# Designing a minibinder against a bacterial YdhG-like protein

The target is a bacterial protein containing a YdhG-like domain, and the sequence used may cover only part of the protein. The binding site spans a face of strands and loops, neighboring helices, and part of a tail rich in lysine and arginine.

Target sequence: MSAQPQTVDDYLSVLPEERREVLQAVRQTILENLPQGYEEGIQYGMIGYYVPHDIYPAGYHADPRQPLPFAGLASQKNHMAIYLMSVYANPELECWFRAAWTNTGKTLDMGKSCVRFKKLAAVPLDVIAEVVRRVSVSDFIDQCESGRASTKAVKTNAVKTNAVKRQPRGAGETVRQRNVAAVGKRKKGARKTSGRS

Starting 80-residue binder: LKFFGFKSDADYHYDIIKNQNEDLGEFSEEEMKEIFDEEVEYLKSLFGIESEEEIQEAKEFVYEIFKELVGDDVPEEFLN

Modelled complex:
């Protein structure tokens, strides 16, 4: 049986103590500032913050069986990450976020949709608190629906029965576990099974 | 990428895959192929991908991430 975490507590319980403590501090900041209506759970193999189907039955347009993702929090091999869907879909909020973070004097290591960090001291928690507070559930839904309207091709076919053919799952299930505990480190492959011609 | 819809969704899953595979350079080419195929199957399962065109797009998406992680160590034949 695959060891997919089913709850946030399960996700955290398998982490090294130092990683667990850092994620708990960031998690606490998010939970204290999360606008009403968002929920916490496991989504795409990490701690997720999302608009539940009870509030937004359409769900995530790219994967309607999932609730609409708002943010995420992960421990990965070489770093931890905070995913912020609202920031990366909103140029004005992204501009503010970048300025607010750099104004703290802390290094900003942004991916395409996340910020990466290796220790708690690298994270300006007040900036995280503010960015989370700024986007209500209704604002986030409006933001996502406005973007979909401008794309036009997506809106009616996102919910196909083919999505039902996916593996049985909880939220964020599947094989996103490889890096969570860093315990599954594979040996460097001196072994090459080459049928090379 | 057609099956994502928005750039922000593609960026979200790009970072998910990239961040989960930062140890990719520690694996053999054969192990890397297994991981590549797993990520492609993940995308196929997630988005209900069945058409050959969409499968190829998923492969290209994962390939670009792997190229970013380990450069020329990613065989182009993974795209076949």
């Amino acid at each position: 049986m695959s060891a997919q975490p089913q709850t946030v507590d399960d996700y955290l319980s398998v982490l090294p103590e130092e990683r667990r403590e850092v994620l708990q501090a960031v998690r606490q900041t998010i939970l204290e500032n999360l606008p009403q209506g968002y929920e916490e759970g496991i989504q795409y193999g990490m701690i997720g913050y999302y608009v539940p189907h009870d509030i937004y039955p359409a769900g995530y347009h790219a994967d309607p069986r999932q609730p609409l993702p708002f943010a995420g929090l992960a421990s990965q091999k070489n770093h931890m990450a905070i995913y912020l869907m609202s920031v990366y879909a909103n140029p004005e909020l992204e501009c503010w976020f970048r300025a607010a973070w750099t104004n703290t004097g802390k290094t900003l290591d942004m991916g395409k949709s996340c910020v990466r960090f290796k220790k708690l001291a690298a994270v300006p928690l007040d900036v995280i608190a503010e960015v989370v507070r700024r986007v209500s559930v209704s604002d986030f839904i409006d933001q996502c629906e406005s973007g979909r309207a401008s794309t036009k091709a997506v809106k009616t076919n996102a919910v196909k029965t083919n999505a039902v053919k996916r593996q049985p799952r909880g939220a964020g299930e599947t094989v996103r576990q490889r890096n969570v505990a860093a315990v599954g480190k594979r040996k460097k492959g001196a072994r090459k099974t080459s049928g090379r011609s | 990428l057609k099956f994502f819809g928005f750039k922000s969704d593609a960026d979200y899953h790009y970072d998910i895959i990239k961040n989960q595979n930062e140890d990719l350079g520690e694996f053999s080419e054969e192990e890397m192929k297994e991981i590549f195929d797993e990520e492609v199957e993940y995308l196929k399962s997630l988005f209900g991908i069945e058409s050959e065109e969409e499968i190829q797009e998923a492969k290209e998406f994962v390939y670009e991430i792997f190229k970013e992680l380990v450069g020329d160590d990613v065989p182009e034949e993974f795209l076949n």

All structures and outcomes here are computed, not measured. Each variant is built on and compared with the incumbent, the best design so far. Mutated residues belong to the binder, and the partners they touch belong to the target.

## The first helix and nearby loops

The binder's loop residue Gly48 grazes Asn162 and Arg166. What would you expect from aspartate in place of Gly48?

Expect roughly unchanged binding in the prediction, so the incumbent stays. The binder shifts, but the aspartate finds no steady partner, suggesting that this position is peripheral.

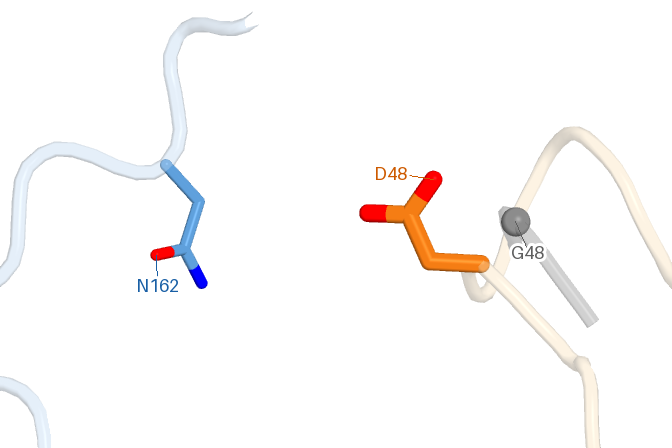
Aspartate in place of Gly48 near target Asn162, with the old side chain gray, the new one orange and target residues blue. Throughout, dashed lines are the polar contacts of just the one model drawn; the text goes by what most predictions agree on, which may be fewer bonds.

Gln20, in the binder's first helix, hydrogen-bonds to Arg176. Is glutamate in place of Gln20 better, worse or the same?

Better, by prediction, and this variant becomes the incumbent. Glu20 forms a salt bridge with Arg176 and rests against Gln76. A negative charge on a similarly sized side chain probably suits the basic tail.

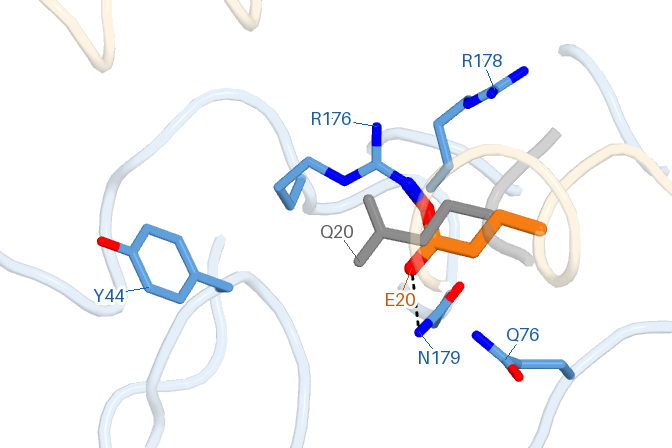
Glutamate in place of Gln20, with target Gln76, Arg176 and Arg178.

Say we put alanine in place of Tyr12, whose ring nestles among Tyr44, Pro69, Tyr83 and Met85. Gain, loss or no real change?

A large predicted loss. Alanine reaches only Met85, and the binder moves. Removing the ring likely leaves a hydrophobic pocket unfilled.

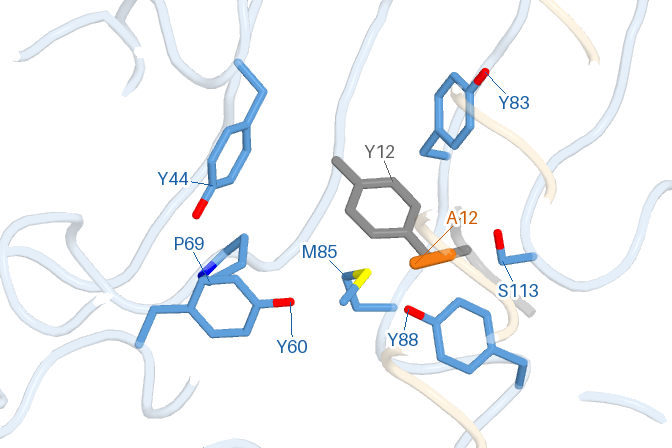
Alanine in place of Tyr12, with target Tyr44, Pro69, Tyr83 and Met85.

Asp23, in the loop after the first helix, lies against Lys77. Does the binder retain less affinity with arginine in place of Asp23?

Yes, far less is predicted. Arg23 only brushes Arg196, and the binder's Asp15 loses part of its hold on the target's Gly111–Lys112 loop. Charge repulsion in these basic surroundings is a plausible cause.

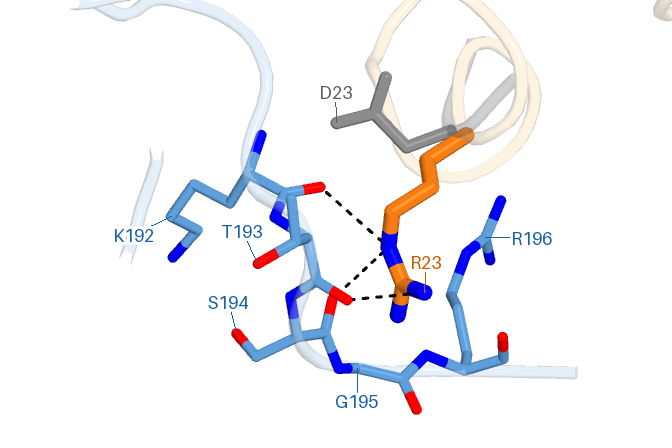
Arginine in place of Asp23 near target Lys192 and Arg196, with the old binder laid onto the new pose.

Asp11 leans on Lys112, and its backbone hydrogen-bonds to Ser113. Would serine in place of Asp11 mature affinity?

No, predicted affinity erodes. Serine still meets Lys112, but the binder shifts and the Ser113 bond disappears. The acid may help position the helix beside the lysine.

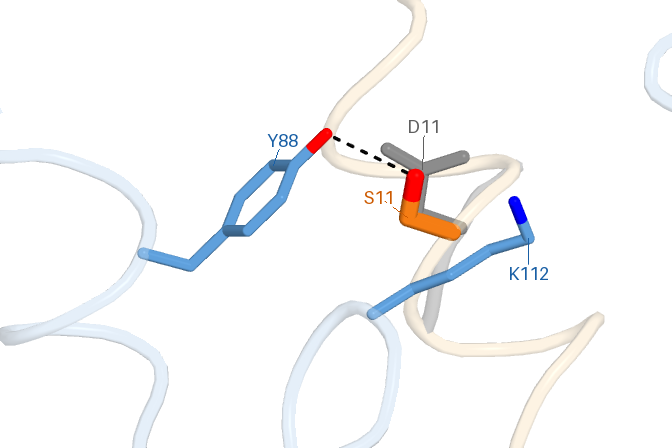
Serine in place of Asp11 near target Tyr88 and Lys112, with the old binder laid onto the new pose.

## Both helices and the rim of the site

Take glutamate in place of Ser8, phenylalanine in place of Tyr12, methionine in place of Phe27 and aspartate in place of Glu64. Ser8 skims Met85, Tyr88 and Ala89, Tyr12 fills its pocket, Phe27 grazes the tail, and Glu64 has no steady partner. Is this a gain, a loss or neutral?

A predicted gain, and the new incumbent. Glu8 settles against Ala89, while Phe12 keeps the pocket contacts, so the hydroxyl seems dispensable. Met27 grazes Arg191 and Asp64 stays free. In the shifted pose, the binder's Ile16 and Glu20 engage Arg166. No single mutation can be given the credit.

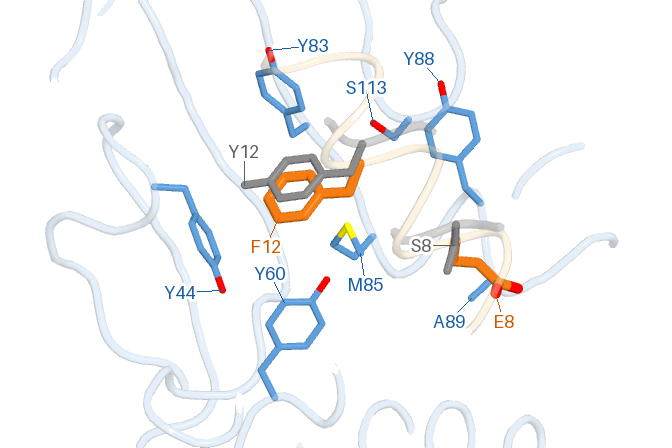
Phenylalanine in place of Tyr12 and glutamate in place of Ser8, with target Tyr44, Tyr83, Met85 and Ala89.

Asn19 hydrogen-bonds to Gln76 and Tyr83, Glu26 touches Lys192, Ile35 grazes Arg169, and Leu46 sits against Tyr44, Asp63 and Val164. What would you expect from glutamine in place of Asn19, tryptophan in place of Glu26, glutamate in place of Ile35 and tyrosine in place of Leu46?

Expect much weaker binding in the model. Gln19 adds hydrogen bonds, Glu35 pairs with Arg178, and Tyr46 meets Tyr44 and Ala163. However, Trp26 finds no partner and the binder's Asp15 loses its bond to Cys114. New contacts seemingly fail to offset the disturbed fit.

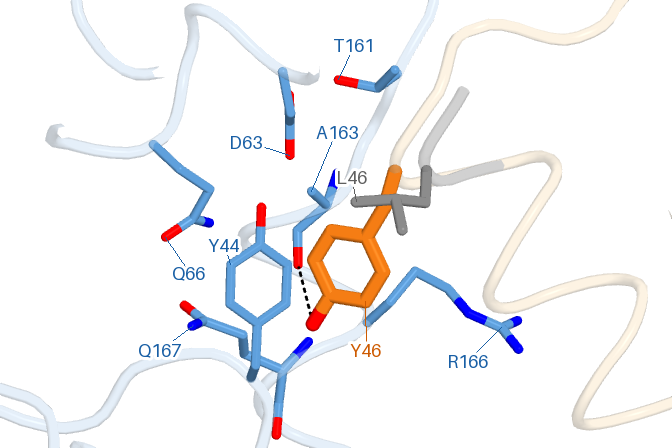
Tyrosine in place of Leu46, with target Tyr44, Asp63 and Ala163.

Glu8 rests on Ala89. Is aspartate in place of Glu8 better, worse or the same?

About the same, as computed, and Glu8 stays. The shorter acid only skims Met85, Tyr88 and Ala89, so close packing here appears to matter little.

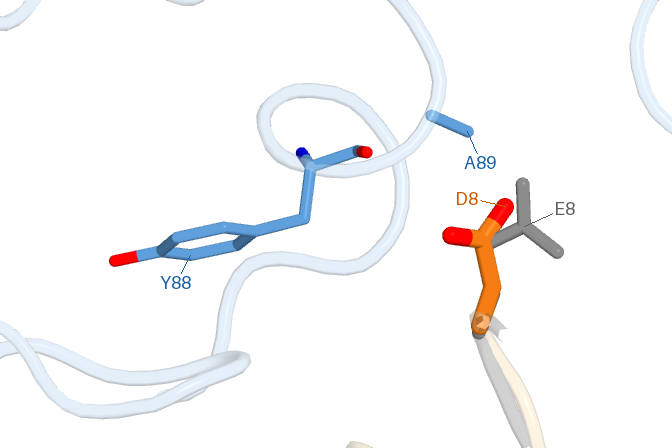
Aspartate in place of Glu8, with target Tyr88 and Ala89.

Say we introduce leucine in place of Glu8, valine in place of Asn21, alanine in place of Glu22 and lysine in place of Glu31. The old residues respectively touch Ala89, hydrogen-bond to Arg169, hydrogen-bond to His79 and graze Arg178. Gain, loss or no real change?

A predicted loss. Leu8 lies snugly against Met85, Tyr88 and Ala89, but Val21 and Lys31 lack partners and Ala22 merely brushes Asn78. Lost hydrogen bonds and negative charge may outweigh the extra packing.

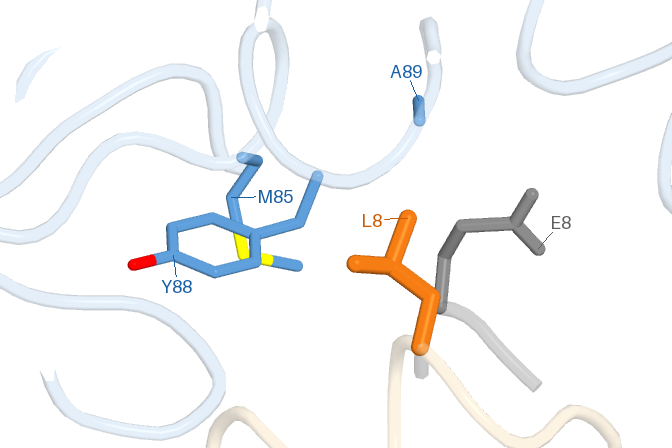
Leucine in place of Glu8, with target Met85, Tyr88 and Ala89.

Ile16 contacts Met46, Tyr83 and Arg166, and Glu20 pairs with Arg166. In the second helix, Leu46 meets Tyr44, Asp63 and Val164, and Phe47 meets Ala62. Is less affinity retained with alanine in place of Ile16, phenylalanine in place of Glu20, isoleucine in place of Leu46 and leucine in place of Phe47?

Yes, the model retains far less. Ala16, Ile46 and Leu47 make only glancing contacts, and Phe20 trades the salt bridge for packing against Val175 and Arg176. Looser packing and lost charge could both contribute.

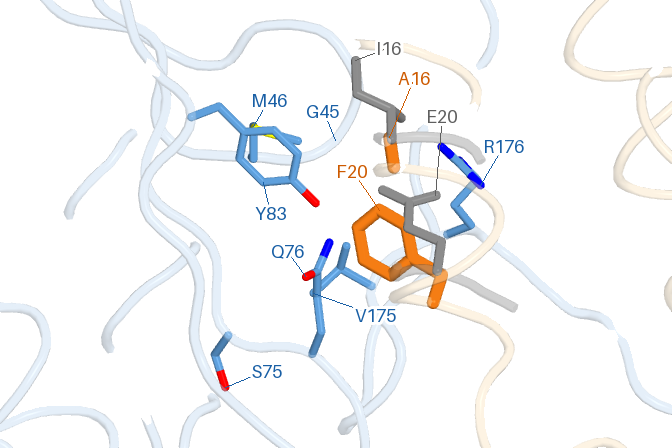
Phenylalanine in place of Glu20 and alanine in place of Ile16, with target Met46, Tyr83, Val175 and Arg176.

Glu8 touches Ala89, Tyr14 touches Lys112, Glu26 touches Lys192, and Glu38 pairs with Arg178. Would aspartate in place of Glu8, asparagine in place of Tyr14, histidine in place of Glu26 and aspartate in place of Glu38 mature affinity?

No, predicted affinity erodes sharply. Asp8 and Asn14 keep their neighbors, but His26 has none and Asp38 loses the salt bridge. Since Asp8 alone was neutral, suspicion falls on the other mutations.

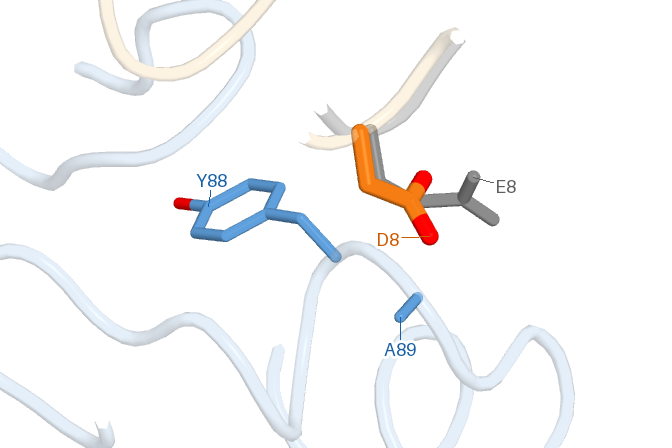
Aspartate in place of Glu8 within the combined variant, with target Tyr88 and Ala89.

## Polar contacts along the first helix

Asp15 hydrogen-bonds to the backbone of Lys112, Ser113 and Cys114, and to the Ser113 side chain. How would you label glutamine in place of Asp15: gain, loss or neutral?

A large predicted loss. Glutamine touches Tyr83 and Cys114 but makes none of those bonds. A short carboxylate probably fits the loop's backbone NH groups as a longer, neutral amide cannot.

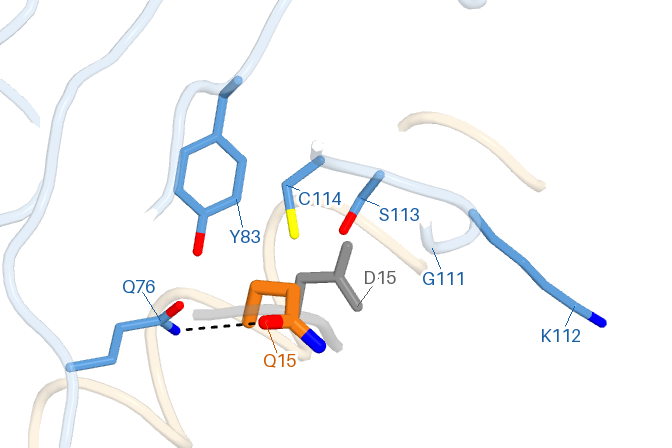
Glutamine in place of Asp15, with target Tyr83, Lys112, Ser113 and Cys114.

Asn21 hydrogen-bonds to Arg169. What would you expect from serine in place of Asn21?

Expect little change in modelled binding, so Asn21 stays. Serine keeps the bond, suggesting that either small polar side chain serves.

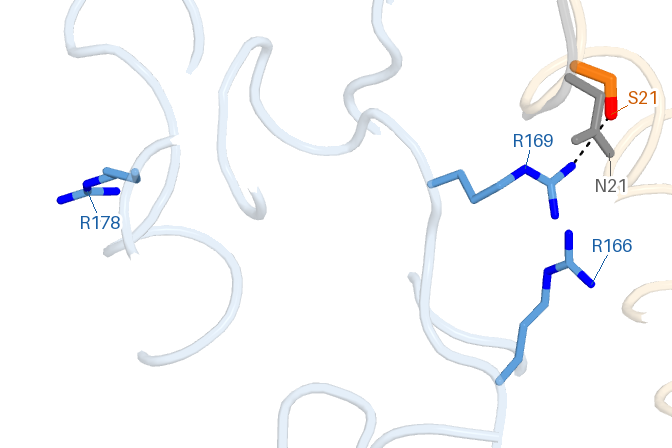
Serine in place of Asn21, with target Arg166, Arg169 and Arg178.

His13 lies against Tyr44 and hydrogen-bonds to Tyr60. Is methionine in place of His13 better, worse or the same?

Far worse, by prediction. Methionine keeps the Tyr44 contact but loses the hydrogen bond, and the binder's Ile16 and Glu20 release Arg166. The polar ring likely helps orient the helix.

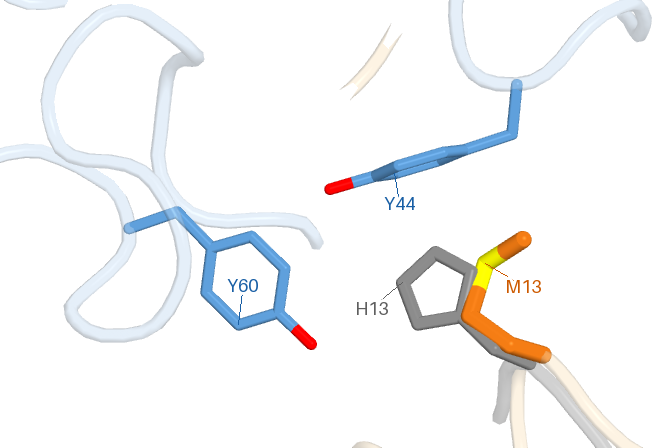
Methionine in place of His13, with target Tyr44 and Tyr60.

## Across the whole binding face

Say we put tyrosine in place of Phe6, leucine in place of Asp11, glutamine in place of Asn19 and threonine in place of Glu22. Phe6 rests on Gly147, Arg148 and Thr151, Asp11 on Lys112, Asn19 bonds to Gln76 and Tyr83, and Glu22 bonds to His79. Gain, loss or no real change?

A large predicted loss. The model cannot place this variant reliably, so there are no contacts to explain the result.

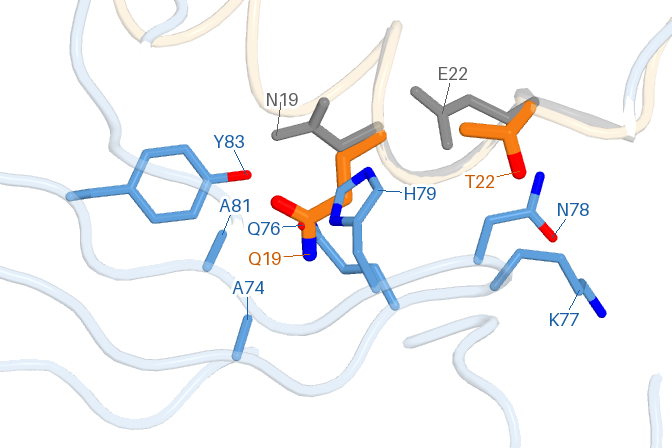
Glutamine in place of Asn19 and threonine in place of Glu22 near target Gln76, His79 and Tyr83, with the variant laid onto the earlier design's pose.

Glu8 touches Ala89, Glu20 pairs with Arg166, Met27 grazes Arg191, and Asp64 is free. Is less affinity retained with alanine in place of Glu8, glutamine in place of Glu20, phenylalanine in place of Met27 and glutamate in place of Asp64?

Yes, far less is predicted. Ala8 meets Tyr88, Phe27 meets Arg186, and Glu64 stays free. Gln20 contacts Arg178 and Asn179 without a salt bridge. This fits the earlier benefit of Glu20, though the mutations are not separated here.

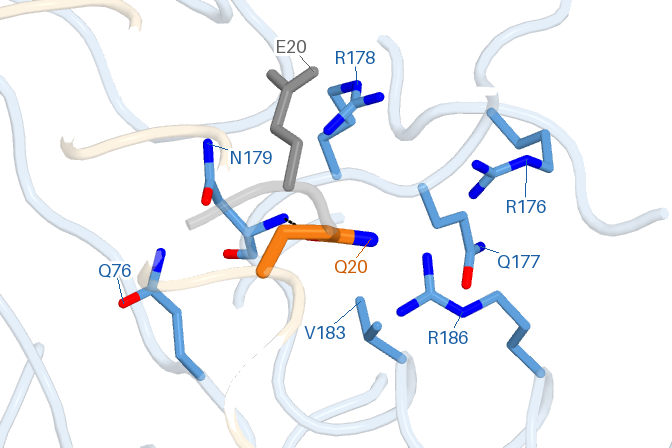
Glutamine in place of Glu20, with target Gln76, Arg178 and Asn179.

Phe6 rests on Gly147, Arg148 and Thr151, Asp11 and Asp15 hold the Lys112 loop, and Phe47 touches Ala62. Would aspartate in place of Phe6, glutamate in place of Asp11, serine in place of Asp15 and valine in place of Phe47 mature affinity?

No, computed affinity falls steeply. Asp6 and Val47 scarcely reach the target, Glu11 keeps only Lys112, and Ser15 bonds only to the Ser113 backbone. Both aromatic packing and the grip on the loop appear weakened.

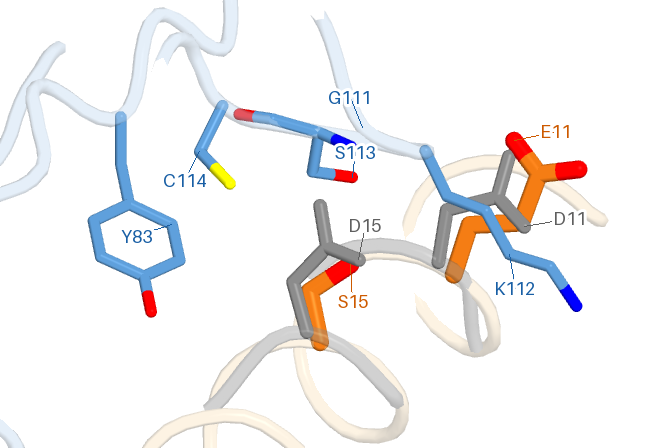
Serine in place of Asp15 and glutamate in place of Asp11, with target Lys112, Ser113 and Cys114.

## What the target wants

The best design carries Glu8, Phe12, Glu20, Met27 and Asp64. Its interface is confidently modelled, and it is predicted to bind far better than the starting binder.

Final sequence: LKFFGFKEDADFHYDIIKNENEDLGEMSEEEMKEIFDEEVEYLKSLFGIESEEEIQEAKEFVYDIFKELVGDDVPEEFLN

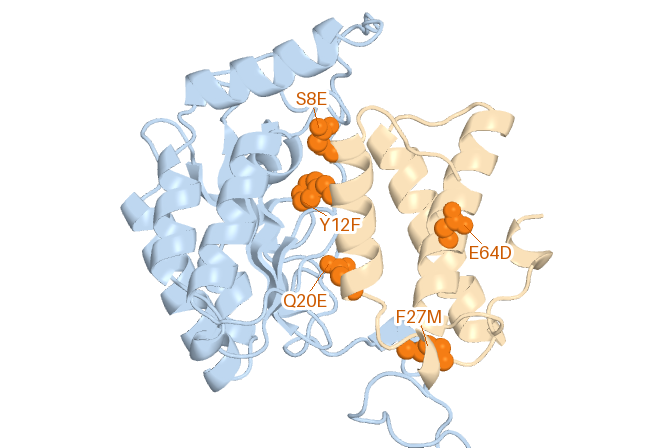
The final complex, with the target pale blue, the binder pale orange and side chains that differ from the start as orange spheres.

The predictions favor an interface carried by the binder's first helix. Position 12 needs an aromatic ring for the pocket between target Tyr44, Pro69, Tyr83 and Met85. His13 supplies a polar ring for Tyr60, while Asp15 and Asp11 hold the Lys112 loop. Glu20 and Asp23 complement the basic tail, although their exact partners vary between models.

Evidence for keeping the binder's hydrophobic Phe6, Ile16, Leu46 and Phe47 is weaker, because they changed only in combinations. Position 8 accepts either acid, position 21 asparagine or serine, and position 48 glycine or aspartate. The predictions argue against emptying the aromatic pocket, giving up the hydrogen bonds at positions 13 and 15, or putting a positive charge at position 23.